# Reading nanobody mutants against a bacterial hemerythrin family protein

The target, a bacterial hemerythrin family protein: MSAIAWNDELELGLPLVDEQHRRLIDRYNELAAAYRRREPDDDLAQRLGILLECAVVHFNSEEALMASLGYAGLEEHREEHQDLLQRVRRFQAALAEGRQTITLPVLQYLQHWLLGHVRGADSDFARAARRLAAEALVAQPS

The starting nanobody, numbered sequentially along its chain: EVQLVESGGGVVQPGGSLRLSCVASRIPISPYSMAWYRQTPGNQRDWLATIFFTGATYYADSVKGRFTVSRDNAKNTVYLQMNSLRPEDTALYYCRDSYYDYWGQGTLVTVSS

A model of the two together, with the target as the first chain:
């Protein structure tokens, strides 16, 4: 499993969002590296928890920004976020009970979700947000 | 600048106890997870314990049952209570803010008779 290299396709042009995405990628890469080093299951479990925490902070921040701009895609975006969180939380419960372990398919799922979400839904939002911000600067009442 | 400052390290006999503290500045710790690591010369930093913003905790097998991580959000501080210390626990101990990825400078713990 290769690390995700930060690149221009991942930059959306919203500094806070880009910073949060970089943190998510860094936490994913740390989990993936620990898996390749064959670190113990408890170490992998806590790294997954840290990634999930990072995701929750990002999702809340992103949804708040969408709401503040009246972004039409907010509800669909929330559903996408909640679907991931629910799946990962169920998996964490299974890890804690010893019913599951972190495996390569789990890492592949997380990688594909993260990249697909950033390049898709978040990219669509970023374009809309930049347009709305530019319009606000031009239209500021005196 | 954000800083994490560890303290409470020192020299202790085998079987003894120490309590490490990590005080954060310029960011609140309450919404974030905090972790403890240790490092011996020539080796990578080893993960020891993580405490999540929810209060949930995880421990490495090498310290489970002997070390306890805790937090006091009002003091912006995380603690590592270390009991039943062994010579192999001798190391430089670091705290880490897992969200922003800040590290402290470390506090030295030496366990020797």
């Amino acid at each position: 499993m290769s690390a995700i290299a930060w690149n221009d396709e991942l930059e959306l042009g919203l500094p806070l969002v880009d910073e949060q995405h970089r943190r998510l990628i860094d936490r994913y890469n740390e989990l993936a590296a620990a898996y390749r080093r064959r670190e113990p299951d408890d170490d992998l479990a806590q790294r997954l928890g840290i990634l999930l925490e990072c995701a929750v902070v990002h999702f809340n921040s992103e949804e708040a920004l969408m709401a503040s701009l009246g972004y039409a895609g907010l509800e669909e975006h929330r559903e996408e976020h909640q679907d991931l969180l629910q799946r990962v939380r169920r998996f964490q419960a299974a890890l804690a009970e010893g019913r599951q372990t972190i495996t390569l398919p789990v890492l592949q799922y997380l990688q594909h979700w993260l990249l697909g979400h950033v390049r898709g839904a978040d990219s669509d939002f970023a374009r809309a947000a930049r347009r709305l911000a530019a319009e606000a600067l031009v239209a500021q009442p005196s | 600048e954000v800083q994490l400052v560890e303290s409470g390290g020192g020299v202790v006999q085998p079987g003894g106890s120490l309590r490490l503290s990590c005080v954060a500045s310029r960011i609140p710790i309450s919404p974030y997870s905090m972790a403890w690591y240790r490092q011996t010369p020539g080796n990578q930093r080893d993960w020891l314990a993580t405490i999540f913003f929810t209060g949930a905790t995880y421990y490495a097998d090498s310290v489970k049952g002997r070390f306890t991580v805790s937090r006091d959000n009002a003091k912006n501080t995380v603690y590592l209570q270390m009991n039943s210390l062994r010579p192999e626990d001798t190391a430089l101990y670091y705290c880490r803010d897992s969200y922003y990825d800040y590290w402290g400078q470390g506090t030295l713990v030496t366990v020797s008779s």

Every structure and binding change here is a computational prediction, not an observation.

## Leucine at 32, glutamine at 99

Do leucine in place of the binder's Tyr32 and glutamine in place of Tyr99 improve complementarity with the target? No, predicted binding worsens sharply.

In the parent, the best design so far, Tyr32 of CDR1 only grazes the target's Glu53 and Val57. Tyr99 of CDR3 lies against the target's Arg23, Cys54 and Val57, with a backbone hydrogen bond to Arg23. The mutant cannot be placed reliably. Glutamine may be a poor substitute for that broad ring, though leucine could share the blame.

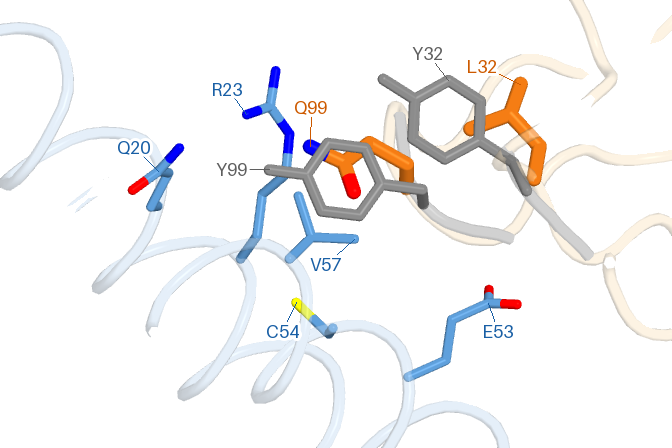
Leu32 and Gln99 overlaid on the parent's pose near target Arg23, Glu53, Cys54 and Val57, with old side chains gray, new ones orange and target residues blue. Each close-up shows one of several predicted models, with close polar atoms joined by dashes; a bond that most other predictions lack is treated as absent in the text.

## Threonine at 28, valine at 29

With threonine in place of Pro28 and valine in place of Ile29, would the complex be more or less stable? Much more stable, by prediction.

Neither CDR1 position keeps contact with the target, before or after, but nearby Tyr32 now packs against the target's Val57. Proline restricts the backbone, so the pair may let the loop settle differently. This mutant becomes the parent.

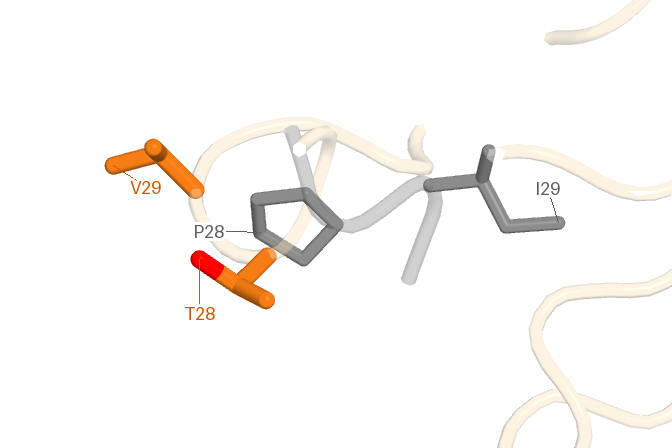
Threonine and valine in place of Pro28 and Ile29, with no target residue close enough to draw.

## Lysine at 32, asparagine at 59

How do lysine in place of Tyr32 and asparagine in place of Tyr59 change affinity? They probably leave it about unchanged.

Lysine, with its long hydrocarbon stem, rests on the target's Glu53 and Val57 as tyrosine does. Position 59 in CDR2 just brushes the target's Asp42 either way. The parent stays.

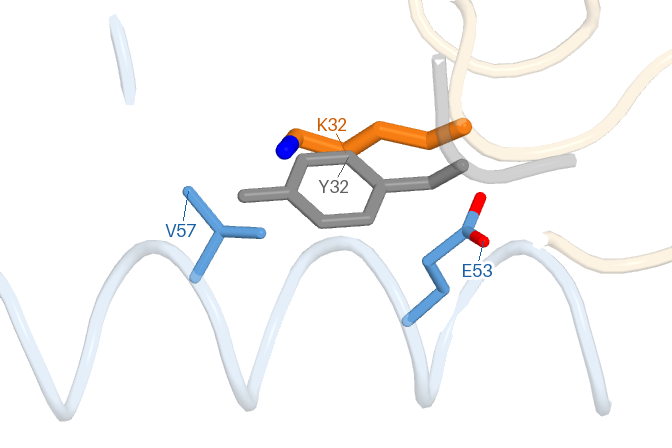
Lysine in place of Tyr32, beside target Glu53 and Val57.

## Tryptophan at 32, glycine at 52

Do tryptophan in place of Tyr32 and glycine in place of Phe52 weaken or strengthen the association? They are predicted to weaken it greatly.

No dependable pose emerges. The parent's Phe52, in CDR2, covers the target's Gly49 and Ile50. A glycine on a helix leaves room for a ring to lie close, and removing that ring plausibly leaves a gap. Tryptophan's bulk at 32 may also interfere.

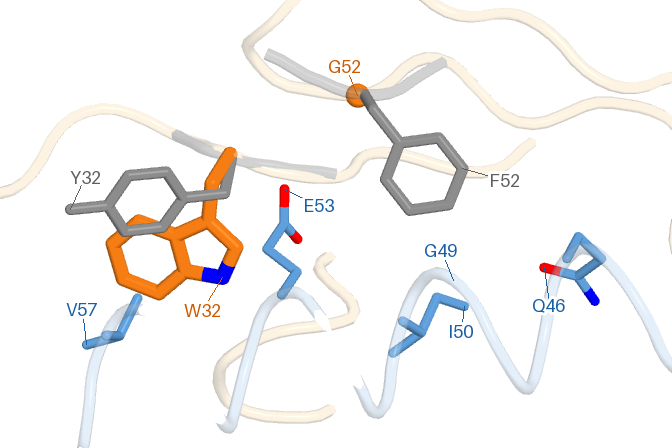
Trp32 and Gly52 overlaid on the parent's pose, near target Gly49, Ile50, Glu53 and Val57.

## Glycine at 30, serine at 54

Do glycine in place of Ser30 and serine in place of Thr54 improve complementarity? Yes, predicted binding improves.

These positions, in CDR1 and CDR2, have no lasting target contact in either design, so contacts do not explain the gain. Smaller residues might ease the loops into shape. Both replacements carry forward.

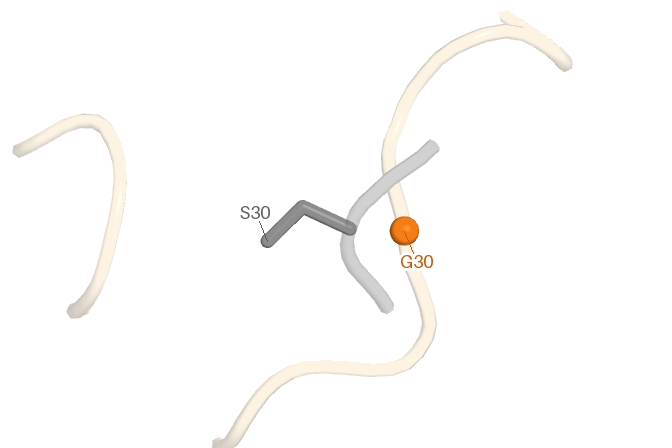
Glycine in place of Ser30, with no target residue within drawing range.

## Phenylalanine at 32, glutamate at 99

Would phenylalanine in place of Tyr32 and glutamate in place of Tyr99 make the complex more or less stable? Far less stable, the model predicts.

The mutant's placement is uncertain. Phenylalanine keeps the ring that meets the target's Glu53 and Val57, so suspicion falls more on glutamate. Its charge might suit the target's Arg23, but hardly the nonpolar Cys54 and Val57.

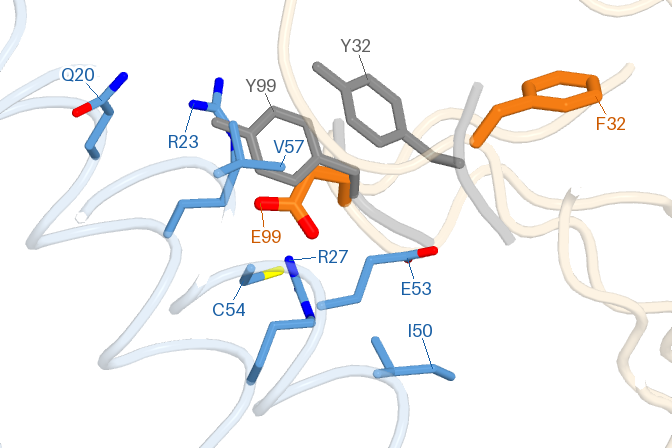
Phe32 and Glu99 overlaid on the parent's pose, near target Arg23, Glu53, Cys54 and Val57.

## Serine at 58, phenylalanine at 99

What do serine in place of Tyr58 and phenylalanine in place of Tyr99 do to affinity? They probably lower it a great deal.

The parent's Tyr58, in CDR2, lies across the target's Ala45 and Gln46, a surface serine is likely too short to cover. Position 99 loses only a hydroxyl, but without a trustworthy pose neither replacement can be cleared.

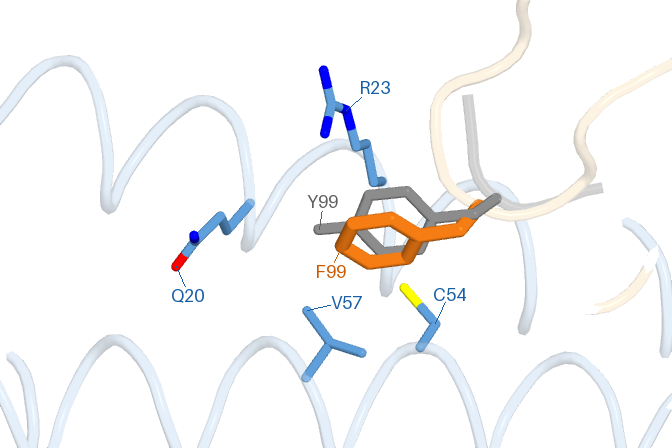
Phenylalanine in place of Tyr99, near target Gln20, Arg23, Cys54 and Val57.

## Alanine at 58, arginine at 99

Is the association weaker or stronger with alanine in place of Tyr58 and arginine in place of Tyr99? Much weaker, as modelled.

The model finds no convincing arrangement. Alanine removes the ring that covers the target's Ala45 and Gln46, while arginine would bring positive charge beside the target's Arg23. Either could be costly.

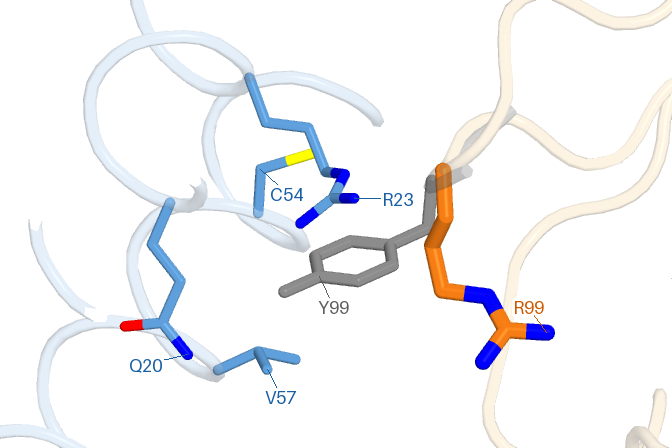
Arg99 overlaid on the parent's pose, near target Arg23, Cys54 and Val57.

## Lysine at 59, glycine at 96

Do lysine in place of Tyr59 and glycine in place of Arg96 make a better fit? No, computed binding worsens greatly.

Position 59 still only skims the target's Asp42. In CDR3, Arg96 forms a salt bridge with the target's Glu30 while sitting near the like charges of the target's Arg27 and Arg47. Glycine gives up all of this, which suggests that the bridge, or arginine's support of the loop, outweighs the repulsion.

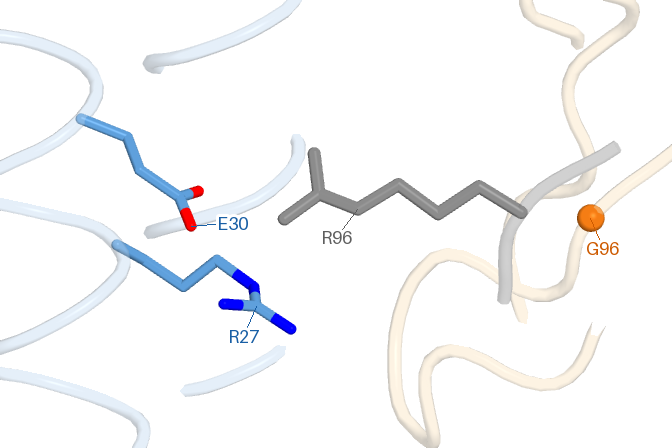
Glycine in place of Arg96, with target Arg27 and Glu30.

## Phenylalanine at 58, arginine at 98

If phenylalanine went in place of Tyr58 and arginine in place of Ser98, would the complex be more or less stable? Much less stable, in the prediction.

Ser98 in CDR3 touches the target's Ile50 and makes a backbone hydrogen bond to the target's Arg27. Arginine could crowd that spot and repel Arg27. The mutant has no reliable pose, and losing the hydroxyl at 58 may also matter.

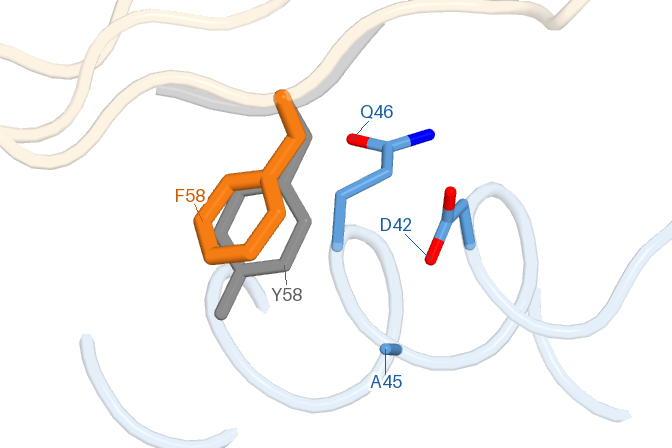
Phe58 overlaid on the parent's pose, near target Asp42, Ala45 and Gln46.

## Serine at 50, aspartate at 100

How does affinity respond to serine in place of Thr50 and aspartate in place of Tyr100? It probably falls steeply.

Thr50 in CDR2 both hydrogen bonds to and packs against the target's Gln46, while Tyr100 in CDR3 leans on the target's Arg23. The mutant does not dock convincingly. Serine keeps a hydroxyl and aspartate could attract arginine, so lost packing surface is a plausible cause.

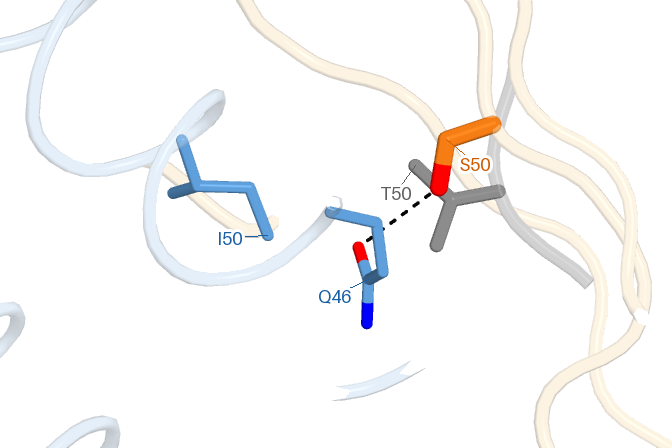
Serine in place of Thr50, near target Gln46 and Ile50.

## Leucine at 52, glutamate at 58

Do leucine in place of Phe52 and glutamate in place of Tyr58 weaken or strengthen the association? The prediction is a severe weakening.

The binding mode becomes unclear. Leucine is nonpolar but lacks the flat face that covers the target's Gly49 and Ile50. Glutamate removes the ring from the target's Ala45 and Gln46 and might repel its Asp42.

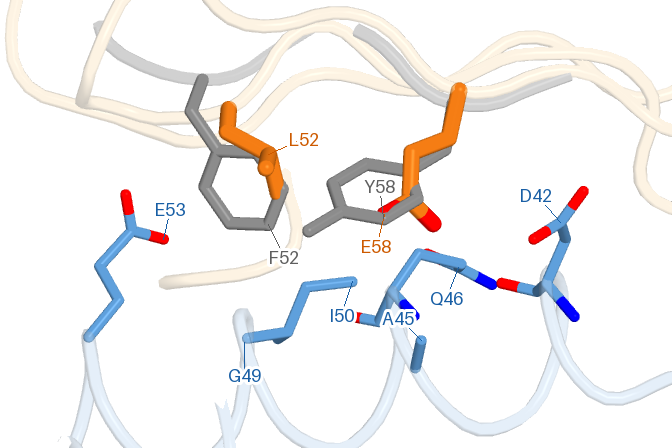
Leu52 and Glu58 overlaid on the parent's pose, near target Asp42, Ala45, Gln46, Gly49 and Ile50.

## Tryptophan at 32, valine at 58

Is complementarity improved by tryptophan in place of Tyr32 and valine in place of Tyr58? No, modelled binding is far worse.

Again no pose is credible. Valine may not span the target's Ala45 and Gln46, and tryptophan may crowd its Glu53 and Val57. Both mutants carrying Trp32 also lose a CDR2 ring, so its own effect stays unknown.

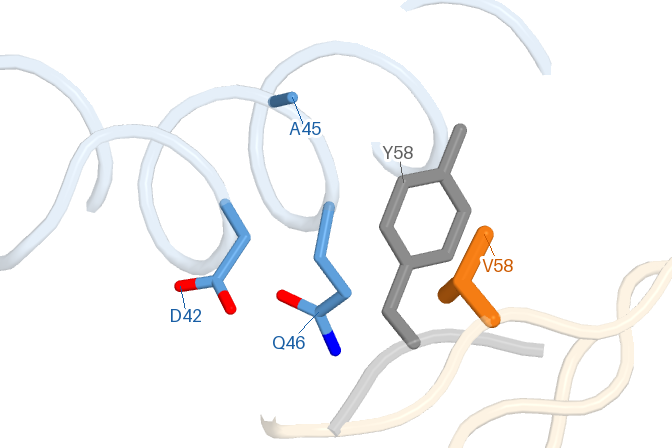
Valine in place of Tyr58, near target Asp42, Ala45 and Gln46.

## Aspartate at 98, phenylalanine at 99

Would aspartate in place of Ser98 and phenylalanine in place of Tyr99 leave the complex more or less stable? Far less stable, as computed.

The packing survives, with Asp98 on the target's Ile50 and Phe99 on its Arg23, Cys54 and Val57. Yet their backbone hydrogen bonds, to the target's Arg27 and Arg23 respectively, disappear. Side chains can apparently decide whether a loop's backbone lines up with its partners.

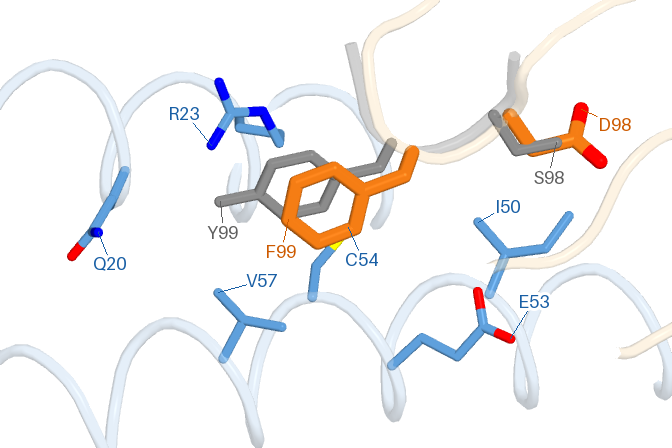
Aspartate and phenylalanine in place of Ser98 and Tyr99, near target Arg23, Ile50, Cys54 and Val57.

## Lysine at 32, asparagine at 98

How do lysine in place of Tyr32 and asparagine in place of Ser98 change affinity? They probably raise it.

Lys32 leaves the target's Val57 and only brushes its Glu53. Asn98 keeps the packing on the target's Ile50 and the backbone hydrogen bond to its Arg27, and the binder's Tyr99 gains a backbone bond to Arg27 too. Lys32 appeared earlier in a neutral pair, which hints that asparagine helps without proving it. This mutant is the new parent.

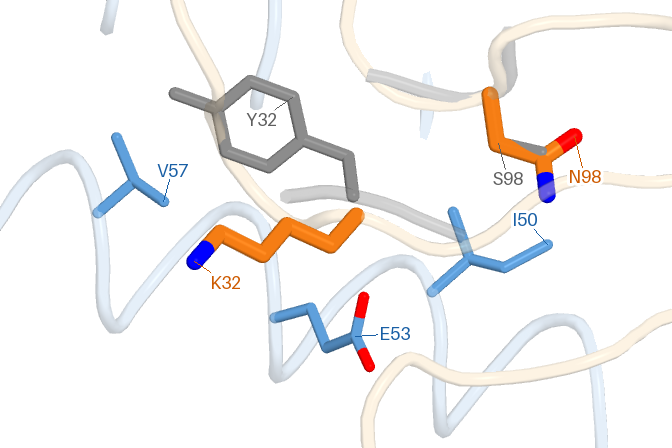
Lysine and asparagine in place of Tyr32 and Ser98, near target Ile50, Glu53 and Val57.

## Leucine at 30, asparagine at 58

Do leucine in place of Gly30 and asparagine in place of Tyr58 loosen or tighten the association? They are expected to loosen it greatly.

Asn58 still meets the target's Gln46 but no longer its Ala45, consistent with a need for tyrosine's reach. Position 30 stays out of contact, so any cost from leucine would presumably come through loop shape.

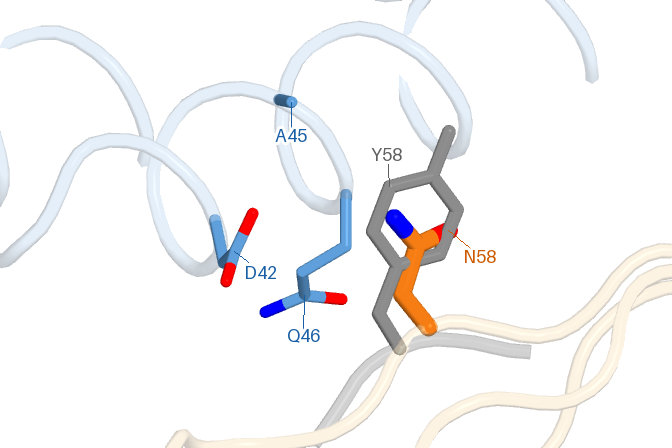
Asparagine in place of Tyr58, near target Asp42, Ala45 and Gln46.

## Valine at 30, leucine at 33

Do valine in place of Gly30 and leucine in place of Ser33 improve the fit? No, predicted binding drops sharply.

Ser33 in CDR1 hydrogen bonds to the target's Glu53 through both side chain and backbone. Leucine has no hydroxyl and may push the backbone away, while valine could strain the loop. The model cannot position this mutant with confidence.

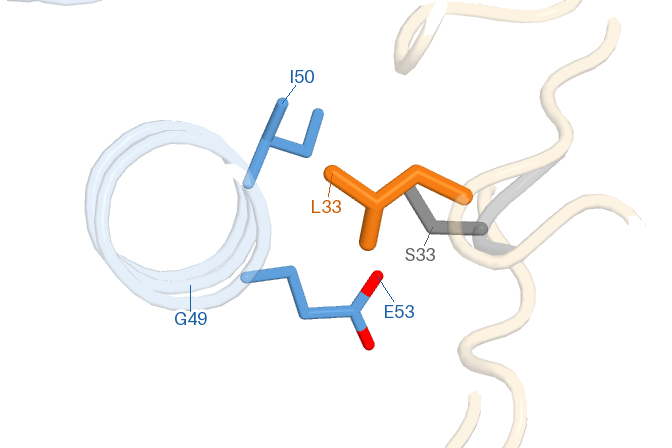
Leu33 overlaid on the parent's pose, near target Gly49, Ile50 and Glu53.

## Glutamate at 98 and at 101

With glutamate in place of Asn98 and glutamate in place of Asp101, would the complex be more or less stable? Much less stable, according to the model.

Glu101 in CDR3 gains packing and a salt bridge with the target's Arg27, but remains near the target's Glu30 and now approaches its Asp26 too. Glu98 still touches the target's Ile50 but loses the backbone bond to Arg27, as Asp98 does. The binder's Arg96 also loses its bridge to Glu30, along with its like-charge neighbours. The new ion pair seems not to repay this disruption.

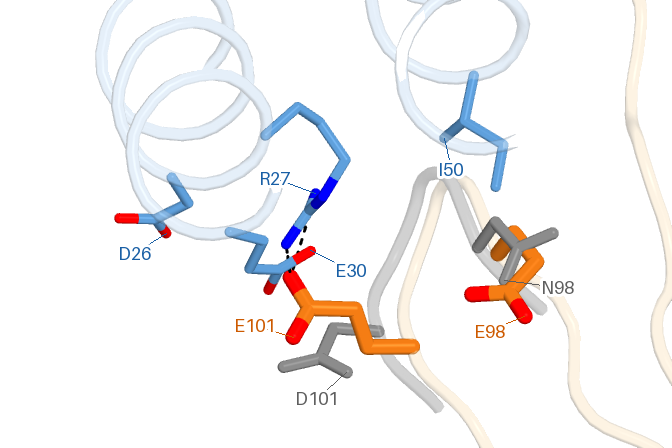
Glutamates in place of Asn98 and Asp101, near target Asp26, Arg27, Glu30 and Ile50.

## What the predictions favor

The best design carries Thr28, Val29, Gly30, Lys32, Ser54 and Asn98, and is predicted to bind far better than the start: EVQLVESGGGVVQPGGSLRLSCVASRITVGPKSMAWYRQTPGNQRDWLATIFFSGATYYADSVKGRFTVSRDNAKNTVYLQMNSLRPEDTALYYCRDNYYDYWGQGTLVTVSS

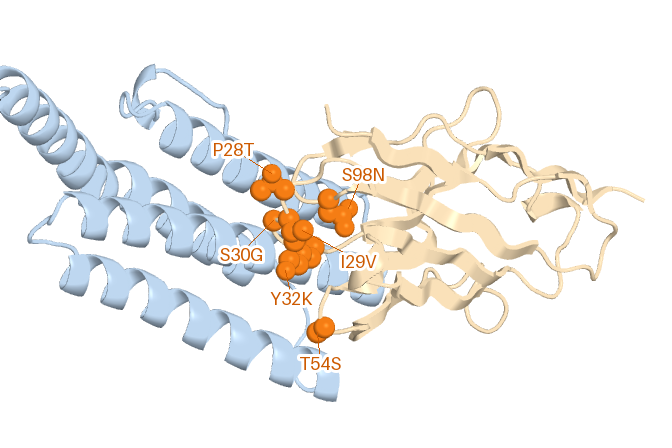
The final complex, with the target pale blue, the binder pale orange and side chains that differ from the start as orange spheres.

The predictions favor keeping the binder's rings against the target's helices: Phe52 over Gly49 and Ile50, Tyr58 over Ala45 and Gln46, Tyr99 over Arg23, Cys54 and Val57, and Tyr100 on Arg23. Framework Trp47, never varied, adds packing on the target's Asp43 and Gln46.

Among polar contacts, they favor small hydroxyl residues at binder positions 33 and 50, for the target's Glu53 and Gln46, and Arg96 for its Glu30. Framework Lys64, also untested, pairs with the target's Asp42. Position 98 does best small and neutral, with the CDR3 backbone bonded to the target's Arg23 and Arg27.

The room for improvement appears mainly at the margins, in CDR1 positions 28 to 30, and position 32 accepts lysine. Since replacements always come in pairs, individual blame is uncertain, but the predictions argue against replacing Phe52, Tyr58 or Tyr99, putting charge at 98, or adding acids to CDR3 simply because the target offers arginines.